# Redesigning a minibinder against DarP

We start with a 64-residue helical minibinder that lays its first two helices against a helical surface of DarP, the dual-action ribosomal maturation protein from Cupriavidus.

Target sequence: MRAMTRNTRSRSNPSNPRFGAFNPEPDDDDTPKSKSQKKRDMTALQDLGVELEALPKDRLARVPMPEALADAIHAARKINSHEGKRRQMQFVGKVMRGLEDDEVDAIRGALEGFKGTSKAETARLHLIERWRELLLTDDESLTKFLGEHPGVDVQAVRNTIRNARREQQMAKPPKSFRELFQIIKSALEEKDAARDAAAAAQPPSPESDA

Starting binder: MSEELKSEIRMVAEYVVEKGDEDALETVEYFILFEAGGEFSEEEIRRIAREALEEARAELAAAQ

Predicted starting complex, target first:
């Protein structure tokens, strides 16, 4: 699915509150955390470990984790007993507490990126489904679709729409209905590829002193 | 913003409003972010998404 492909634009651009002023900071000692705040911080790291263990294998492999954490998570995933898994997840929490702040931030960033990618994938599917609904119910929509996607095979699209309408009328298996989804999906992917190629062809400014 | 992107945003907004998606605003916001890249600030994305959803909701109500 194309929505799962990483966008090459920088994911950290939008906000830059990390002006280096913060730095590193030696003044963490100047504002010691309360007992309640320390407990909340520990709970947050434990919850993060639980999120990591619950990830699908493909996503877990993409999280930037130190080896010790990855090993602890993989061990937890192999435990079948409820009590044994609970103890292993407590150990995962201990490993999480030993991580540097930038390691924890990288893990959180990956998880937030998965959430955003999943919502973007859902929105993309909604777009395809909306196009399919319109093409099947509104003849004017075909003209708009072809204008926006000049590379599609016009006769193939027309035939697939006609066959999908007939399938619905005759209560046949929705073969062309599913095919129309793929045609729309491919058209959107071709438009994205053209846009990406055009952006890559634009020469960057050679330099700009500031 | 291109007229095609405007149309796509509207179509997504209409779909999520019609289906009753609880995360409608986030879904439209992430659609814009991933389709347009860095063309828009976060504030602008939020404004565009809210406007599209408001229009879609108004159209649904008028169809009642």

On helix 1, the binder's Met11 and Val12 cover the target's Leu127, while Glu14 and Glu18 form salt bridges with Arg130. On helix 2, Tyr30, Phe31 and Phe34 lie along the target from Gly116 to Leu127. A short loop joins the two helices near the target's His126.

Every structure and outcome here is computed, and nothing is measured in a lab.

## D21E

Our first step, D21E in the loop, is predicted to strengthen binding. Asp21 only grazes the target's His126, whereas Glu21, one carbon longer, rests against it and forms a hydrogen bond as the binder repositions. That bond plausibly explains the gain, and this design becomes the current lead.

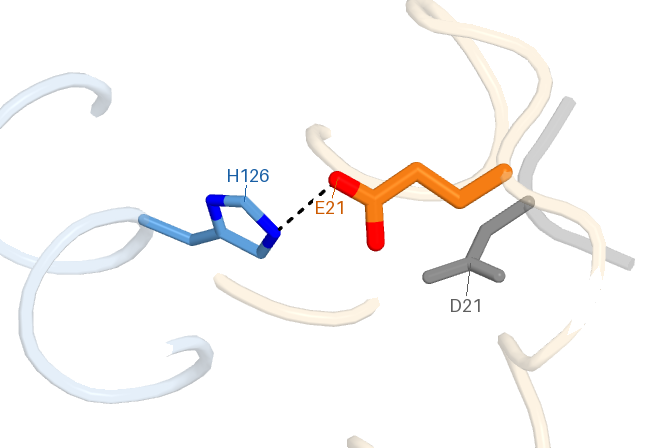
D21E beside His126, with the old side chain in gray, the new one in orange and target residues in blue. The close-ups each come from a single predicted structure, whose polar contacts are dashed; only those that persist from model to model count as bonds in the text.

## F34I

With F34I on helix 2, predicted affinity falls sharply. The phenylalanine ring spans the target's Gly116, Thr117 and Ala120; isoleucine reaches only Ala120, and the binder moves. Isoleucine branches close to the backbone, which may suit this shallow surface poorly. We keep Phe34.

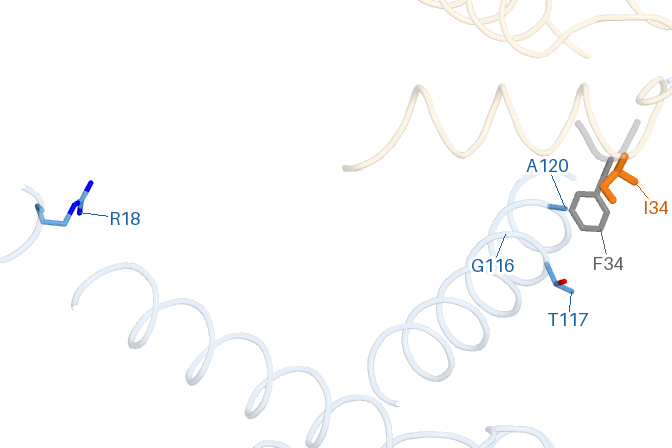
F34I near the target's Gly116, Thr117 and Ala120.

## E4H/V12T/E21H/E29S

E4H/V12T/E21H/E29S is a far poorer predicted binder, and we set it aside. In the current lead, Glu4 pairs with the target's Lys191, Val12 touches Ala123 and Leu127, Glu21 bonds to His126, and Glu29 meets Phe22. The variant cannot be placed reliably, so we cannot say which change does the damage.

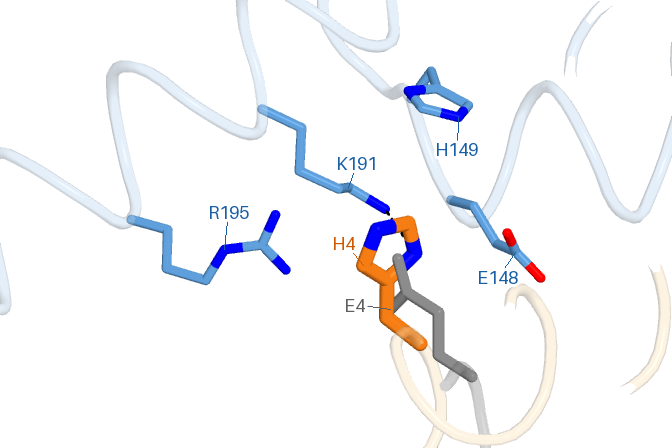
E4H near the target's Glu148 and Lys191.

## M11V

M11V, on helix 1, is predicted to destabilize the complex greatly. Valine still touches the target's Leu127, Arg130 and Trp131, but the binder resettles: its Ser7 gains a hydrogen bond to Glu148, and its Glu4 loses the Lys191 salt bridge. Perhaps the shorter side chain reaches this patch only by pulling the helix out of position. Methionine stays.

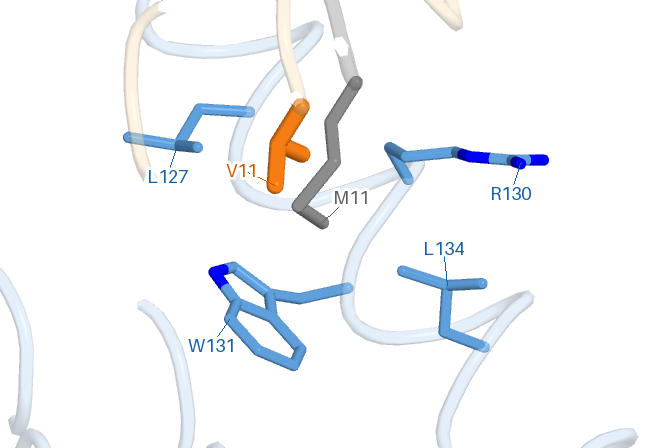
M11V among the target's Leu127, Arg130 and Trp131.

## E21S/Y30F/F34M/E35R

Predicted binding is much weaker with E21S/Y30F/F34M/E35R. In the altered pose, Ser21 lets go of the target's His126. Phe30 keeps the tyrosine's packing, while Met34 trades Gly116 and Thr117 for Arg124. Arg35 gives up salt bridges to Arg124 and Arg195 and sets its positive charge beside Arg195. Repulsion is a reasonable suspect, though this step cannot isolate it. We keep none of these changes.

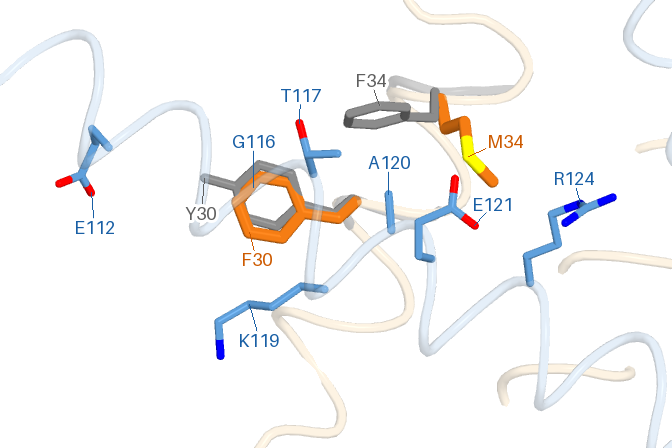
Y30F and F34M near the target's Gly116, Lys119, Ala120 and Arg124.

## E14L/E42A

E14L/E42A is predicted to weaken binding severely and is dropped. Leucine cannot reproduce Glu14's salt bridge with the target's Arg130, and Glu42, on helix 3, had been touching the target's Ala21. With no dependable model of the new complex, the cause remains open.

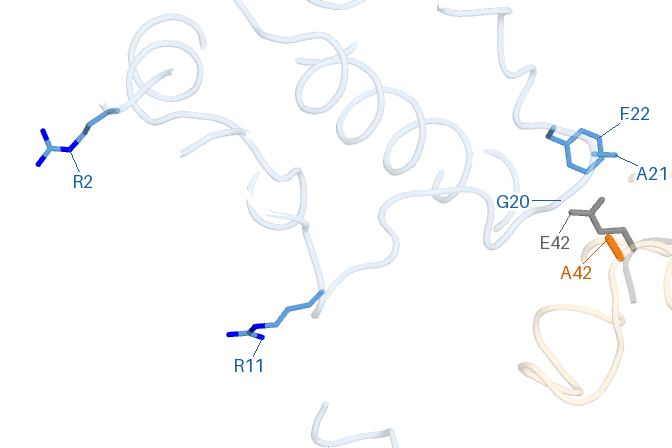
E42A near the target's Gly20, Ala21 and Phe22.

## V12I

V12I leaves predicted affinity about where it was. Isoleucine meets the same target residues, Ala123 and Leu127, while the binder's Glu26 and Tyr30 lose a little packing elsewhere. There seems to be room for the extra carbon but no reward for it, so valine remains.

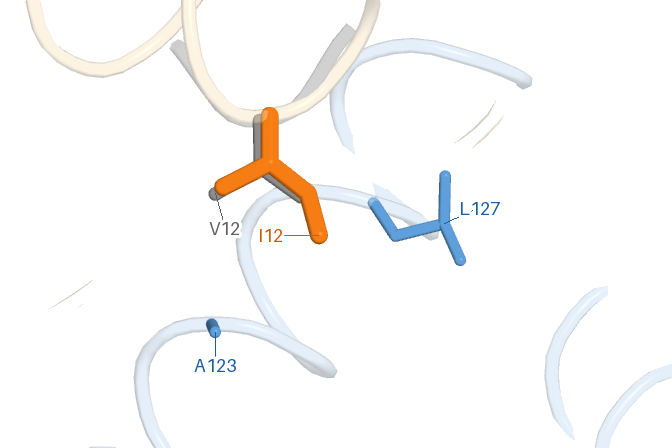
V12I against the target's Ala123 and Leu127.

## E4D

Near the start of helix 1, E4D makes little difference to predicted binding. Despite some movement of the binder, aspartate keeps the salt bridge to the target's Lys191 and still sits by Glu148, though packing against the lysine is lost. Charge may matter more than length here. The current lead stands.

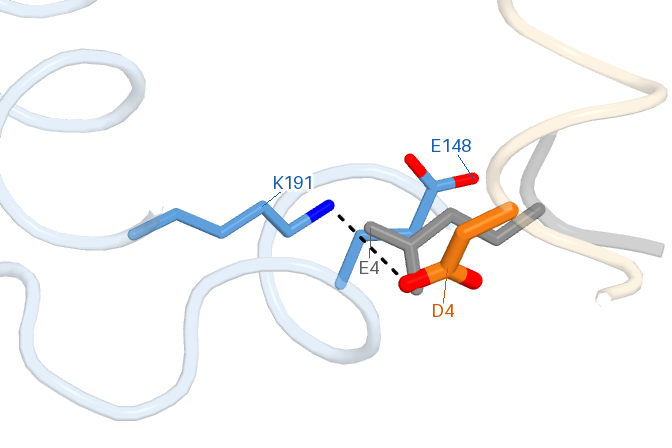
E4D by the target's Glu148 and Lys191.

## E21S/I45L

For E21S/I45L, predicted affinity falls. Ser21 has no lasting hold on the target's His126, and the binder sits differently. Position 45, on helix 3, makes no consistent target contact with either side chain. The lost hydrogen bond is the likelier cause, although an effect within the binder's fold is possible. We discard both changes.

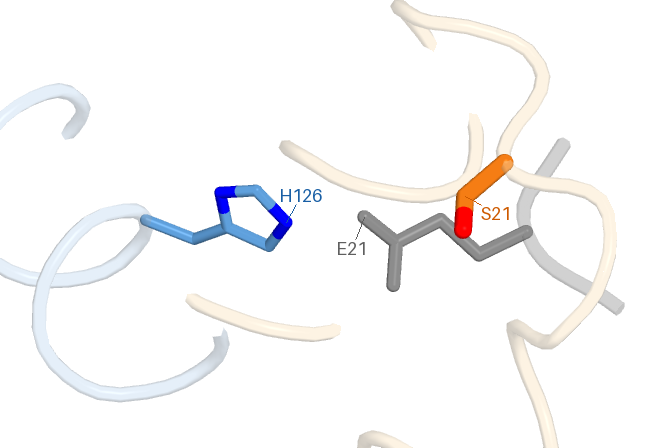
E21S beside the target's His126.

## E14Q/V16A

E14Q/V16A, both on helix 1, gives a better predicted binder and becomes the current lead. Gln14 replaces the salt bridge to the target's Arg130 with a hydrogen bond; position 16 only brushes His126, before and after. As the binder adjusts, its Val12 gains His126, its Thr27 gains Thr122, and its Arg10 leaves the like-charged Lys144. Better overall seating may be the reason, but neither change can claim it alone.

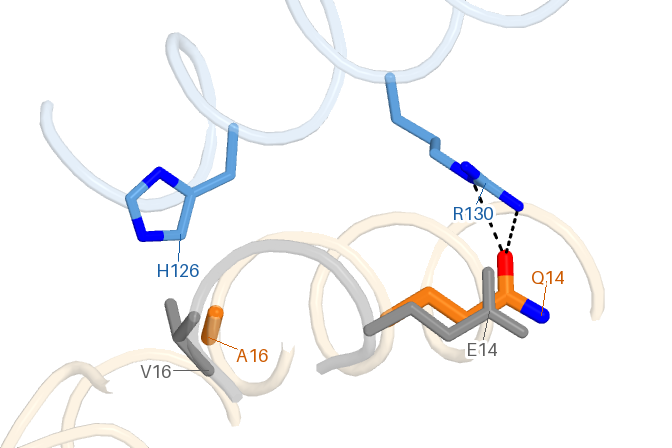
E14Q and V16A near the target's His126 and Arg130.

## F34Q

Predicted binding is essentially unchanged by F34Q. Phenylalanine now touches the target's Gly116 and Ala120, and glutamine keeps only Ala120. Isoleucine was left with that same contact and fared far worse, albeit in an earlier design. The contacts don't explain the difference; glutamine's flexibility and greater comfort in a helix might. We retain Phe34.

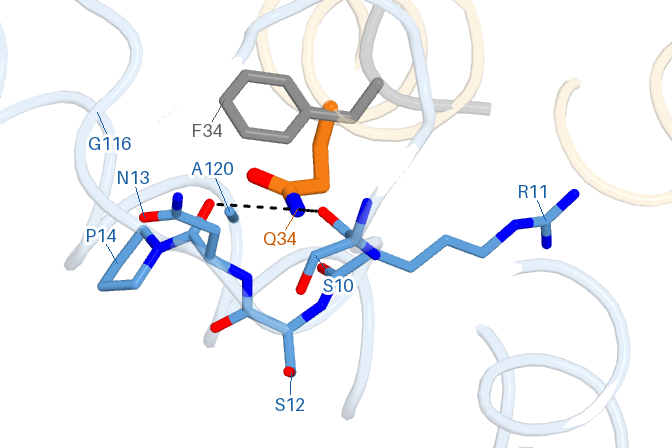
F34Q near the target's Gly116 and Ala120.

## E21D/E29K/F31M/F34Y

E21D/E29K/F31M/F34Y is predicted to stabilize the complex, and we carry it forward as the current lead. Tyr34 covers the target's Gly116, Thr117 and Ala120 and hydrogen-bonds to Thr117, including its backbone. Met31 keeps Ala123 but loses Leu127, and Lys29 gives up a faint touch on the target's Phe19. The restored Asp21 now bonds to His126, so either acid can do that job in a suitable pose.

Elsewhere, the binder's Lys19 gains a salt bridge to Glu133 and its Tyr30 a hydrogen bond to Glu112. The new hydroxyl on Tyr34 is an appealing explanation, but the credit belongs to the whole set.

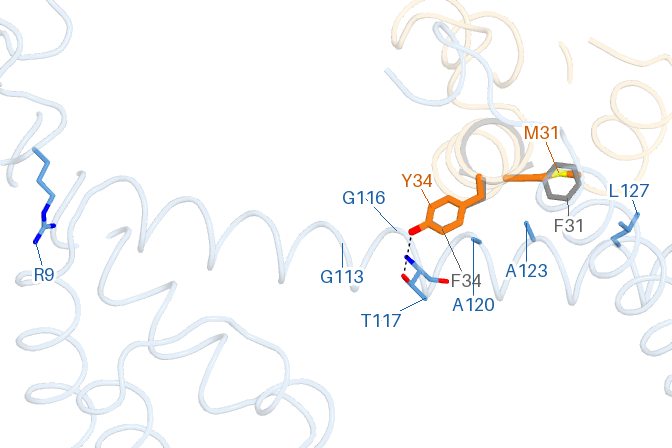
F34Y and F31M along the target's Gly116, Thr117, Ala120, Ala123 and Leu127.

## E8H

With E8H on helix 1, predicted affinity holds roughly steady. Glu8 pairs with the target's Lys191 but lies near the like-charged Glu148. Histidine gives up the salt bridge and hydrogen-bonds to Glu148 instead, still touching Leu127. The gain and loss may simply cancel, and we stay with glutamate.

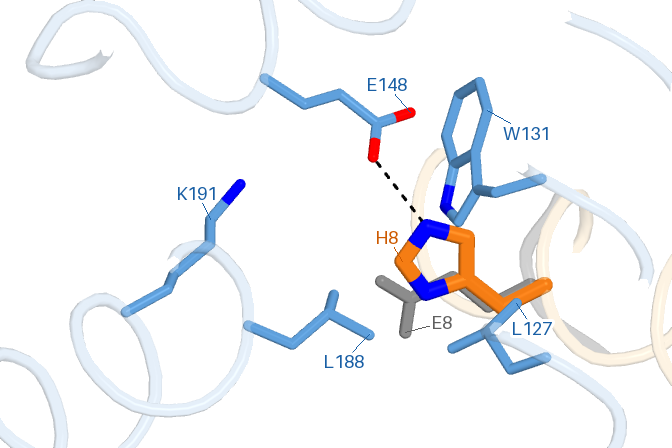
E8H among the target's Leu127, Glu148 and Lys191.

## S7P/Y15W

S7P/Y15W makes a much poorer predicted binder, so the current lead stays. Ser7 had hydrogen-bonded to the target's Lys144, and Tyr15 had stretched across His126, Glu129, Arg130 and Glu133. No trustworthy arrangement emerges for the variant. Proline could disrupt helix 1, tryptophan could crowd that surface, or both.

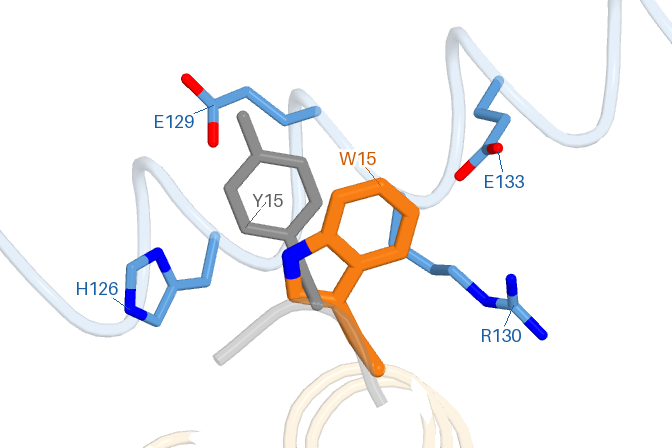
Y15W by the target's His126, Glu129, Arg130 and Glu133.

## E8D/Q14M

E8D/Q14M is predicted to bind about as well as the current lead and is not adopted. Asp8 keeps the target's Leu127 but loses the Lys191 salt bridge. Met14 lies against Arg130 without a hydrogen bond. Unless the changes offset each other, neither polar interaction looks essential, which also cautions against blaming the E14L/E42A result on lost charge at position 14.

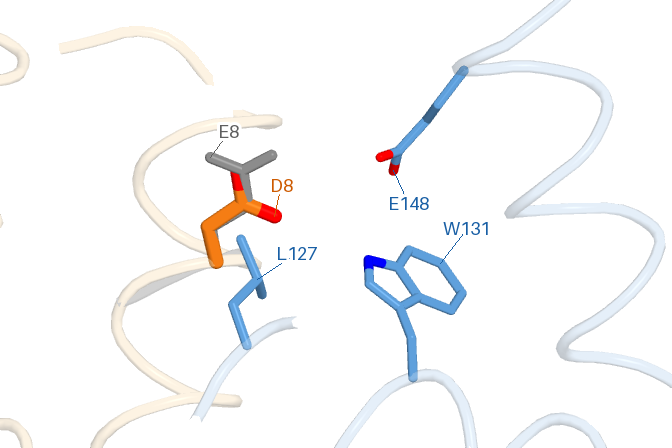
E8D near the target's Leu127, Trp131 and Glu148, with the old binder laid onto the new pose.

## D21Y

D21Y brings a steep drop in predicted affinity, and we keep aspartate. Asp21 nestles against the target's His126 and hydrogen-bonds to it, whereas the tyrosine variant has no credible modelled placement. A bulky, uncharged ring may disturb the loop or fit poorly beside the histidine.

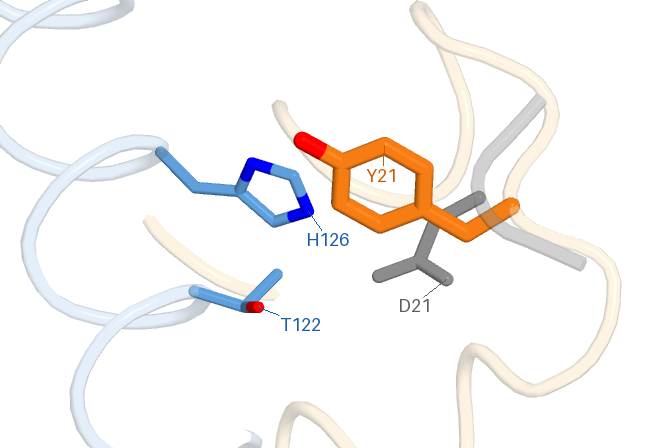
D21Y near the target's Thr122 and His126, with the variant laid onto the earlier design's pose.

## The resulting design

The best design is the one reached with E21D/E29K/F31M/F34Y. It differs from the start by E14Q/V16A/E29K/F31M/F34Y, its predicted binding is far stronger, and its interface is modelled with confidence.

Final binder: MSEELKSEIRMVAQYAVEKGDEDALETVKYMILYEAGGEFSEEEIRRIAREALEEARAELAAAQ

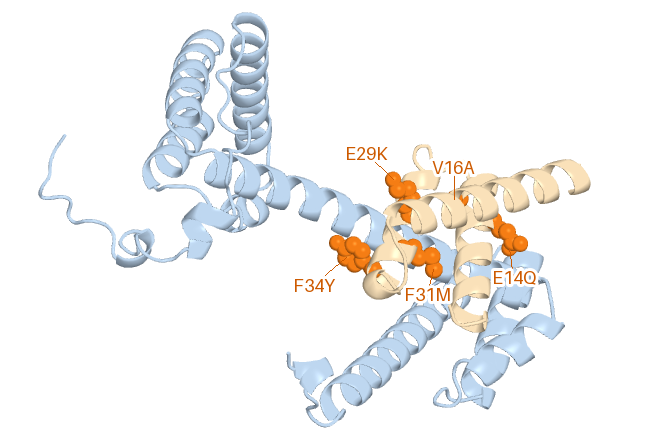
The whole final complex, with the target pale blue, the binder pale orange and side chains that differ from the start as orange spheres.

## What DarP wants from a binder

The predictions favor a hydrophobic center on helix 1: a long methionine at binder position 11 against the target's Leu127, Arg130 and Trp131, and valine or isoleucine at 12 over Ala123 and Leu127. Beside them, the best design lays Tyr15 along His126 to Glu133, and position 14 meets Arg130 with glutamine, though methionine appears tolerated.

In the loop, they favor aspartate or glutamate at 21, seated to hydrogen-bond with the target's His126. On helix 2, the best design spreads tyrosines at 30 and 34 over the small residues around Gly116, with hydrogen bonds to Glu112 and Thr117. Around the edge, the binder's acids at 4, 18, 23 and 35 pair with Lys191, Arg130, Lys119 and Arg195 respectively, while position 8 is more forgiving.

The predictions argue most clearly against valine at 11, isoleucine at 34 and tyrosine at 21. Proline within helix 1, serine at 21 and arginine at 35 also deserve caution, though each appears only alongside other changes.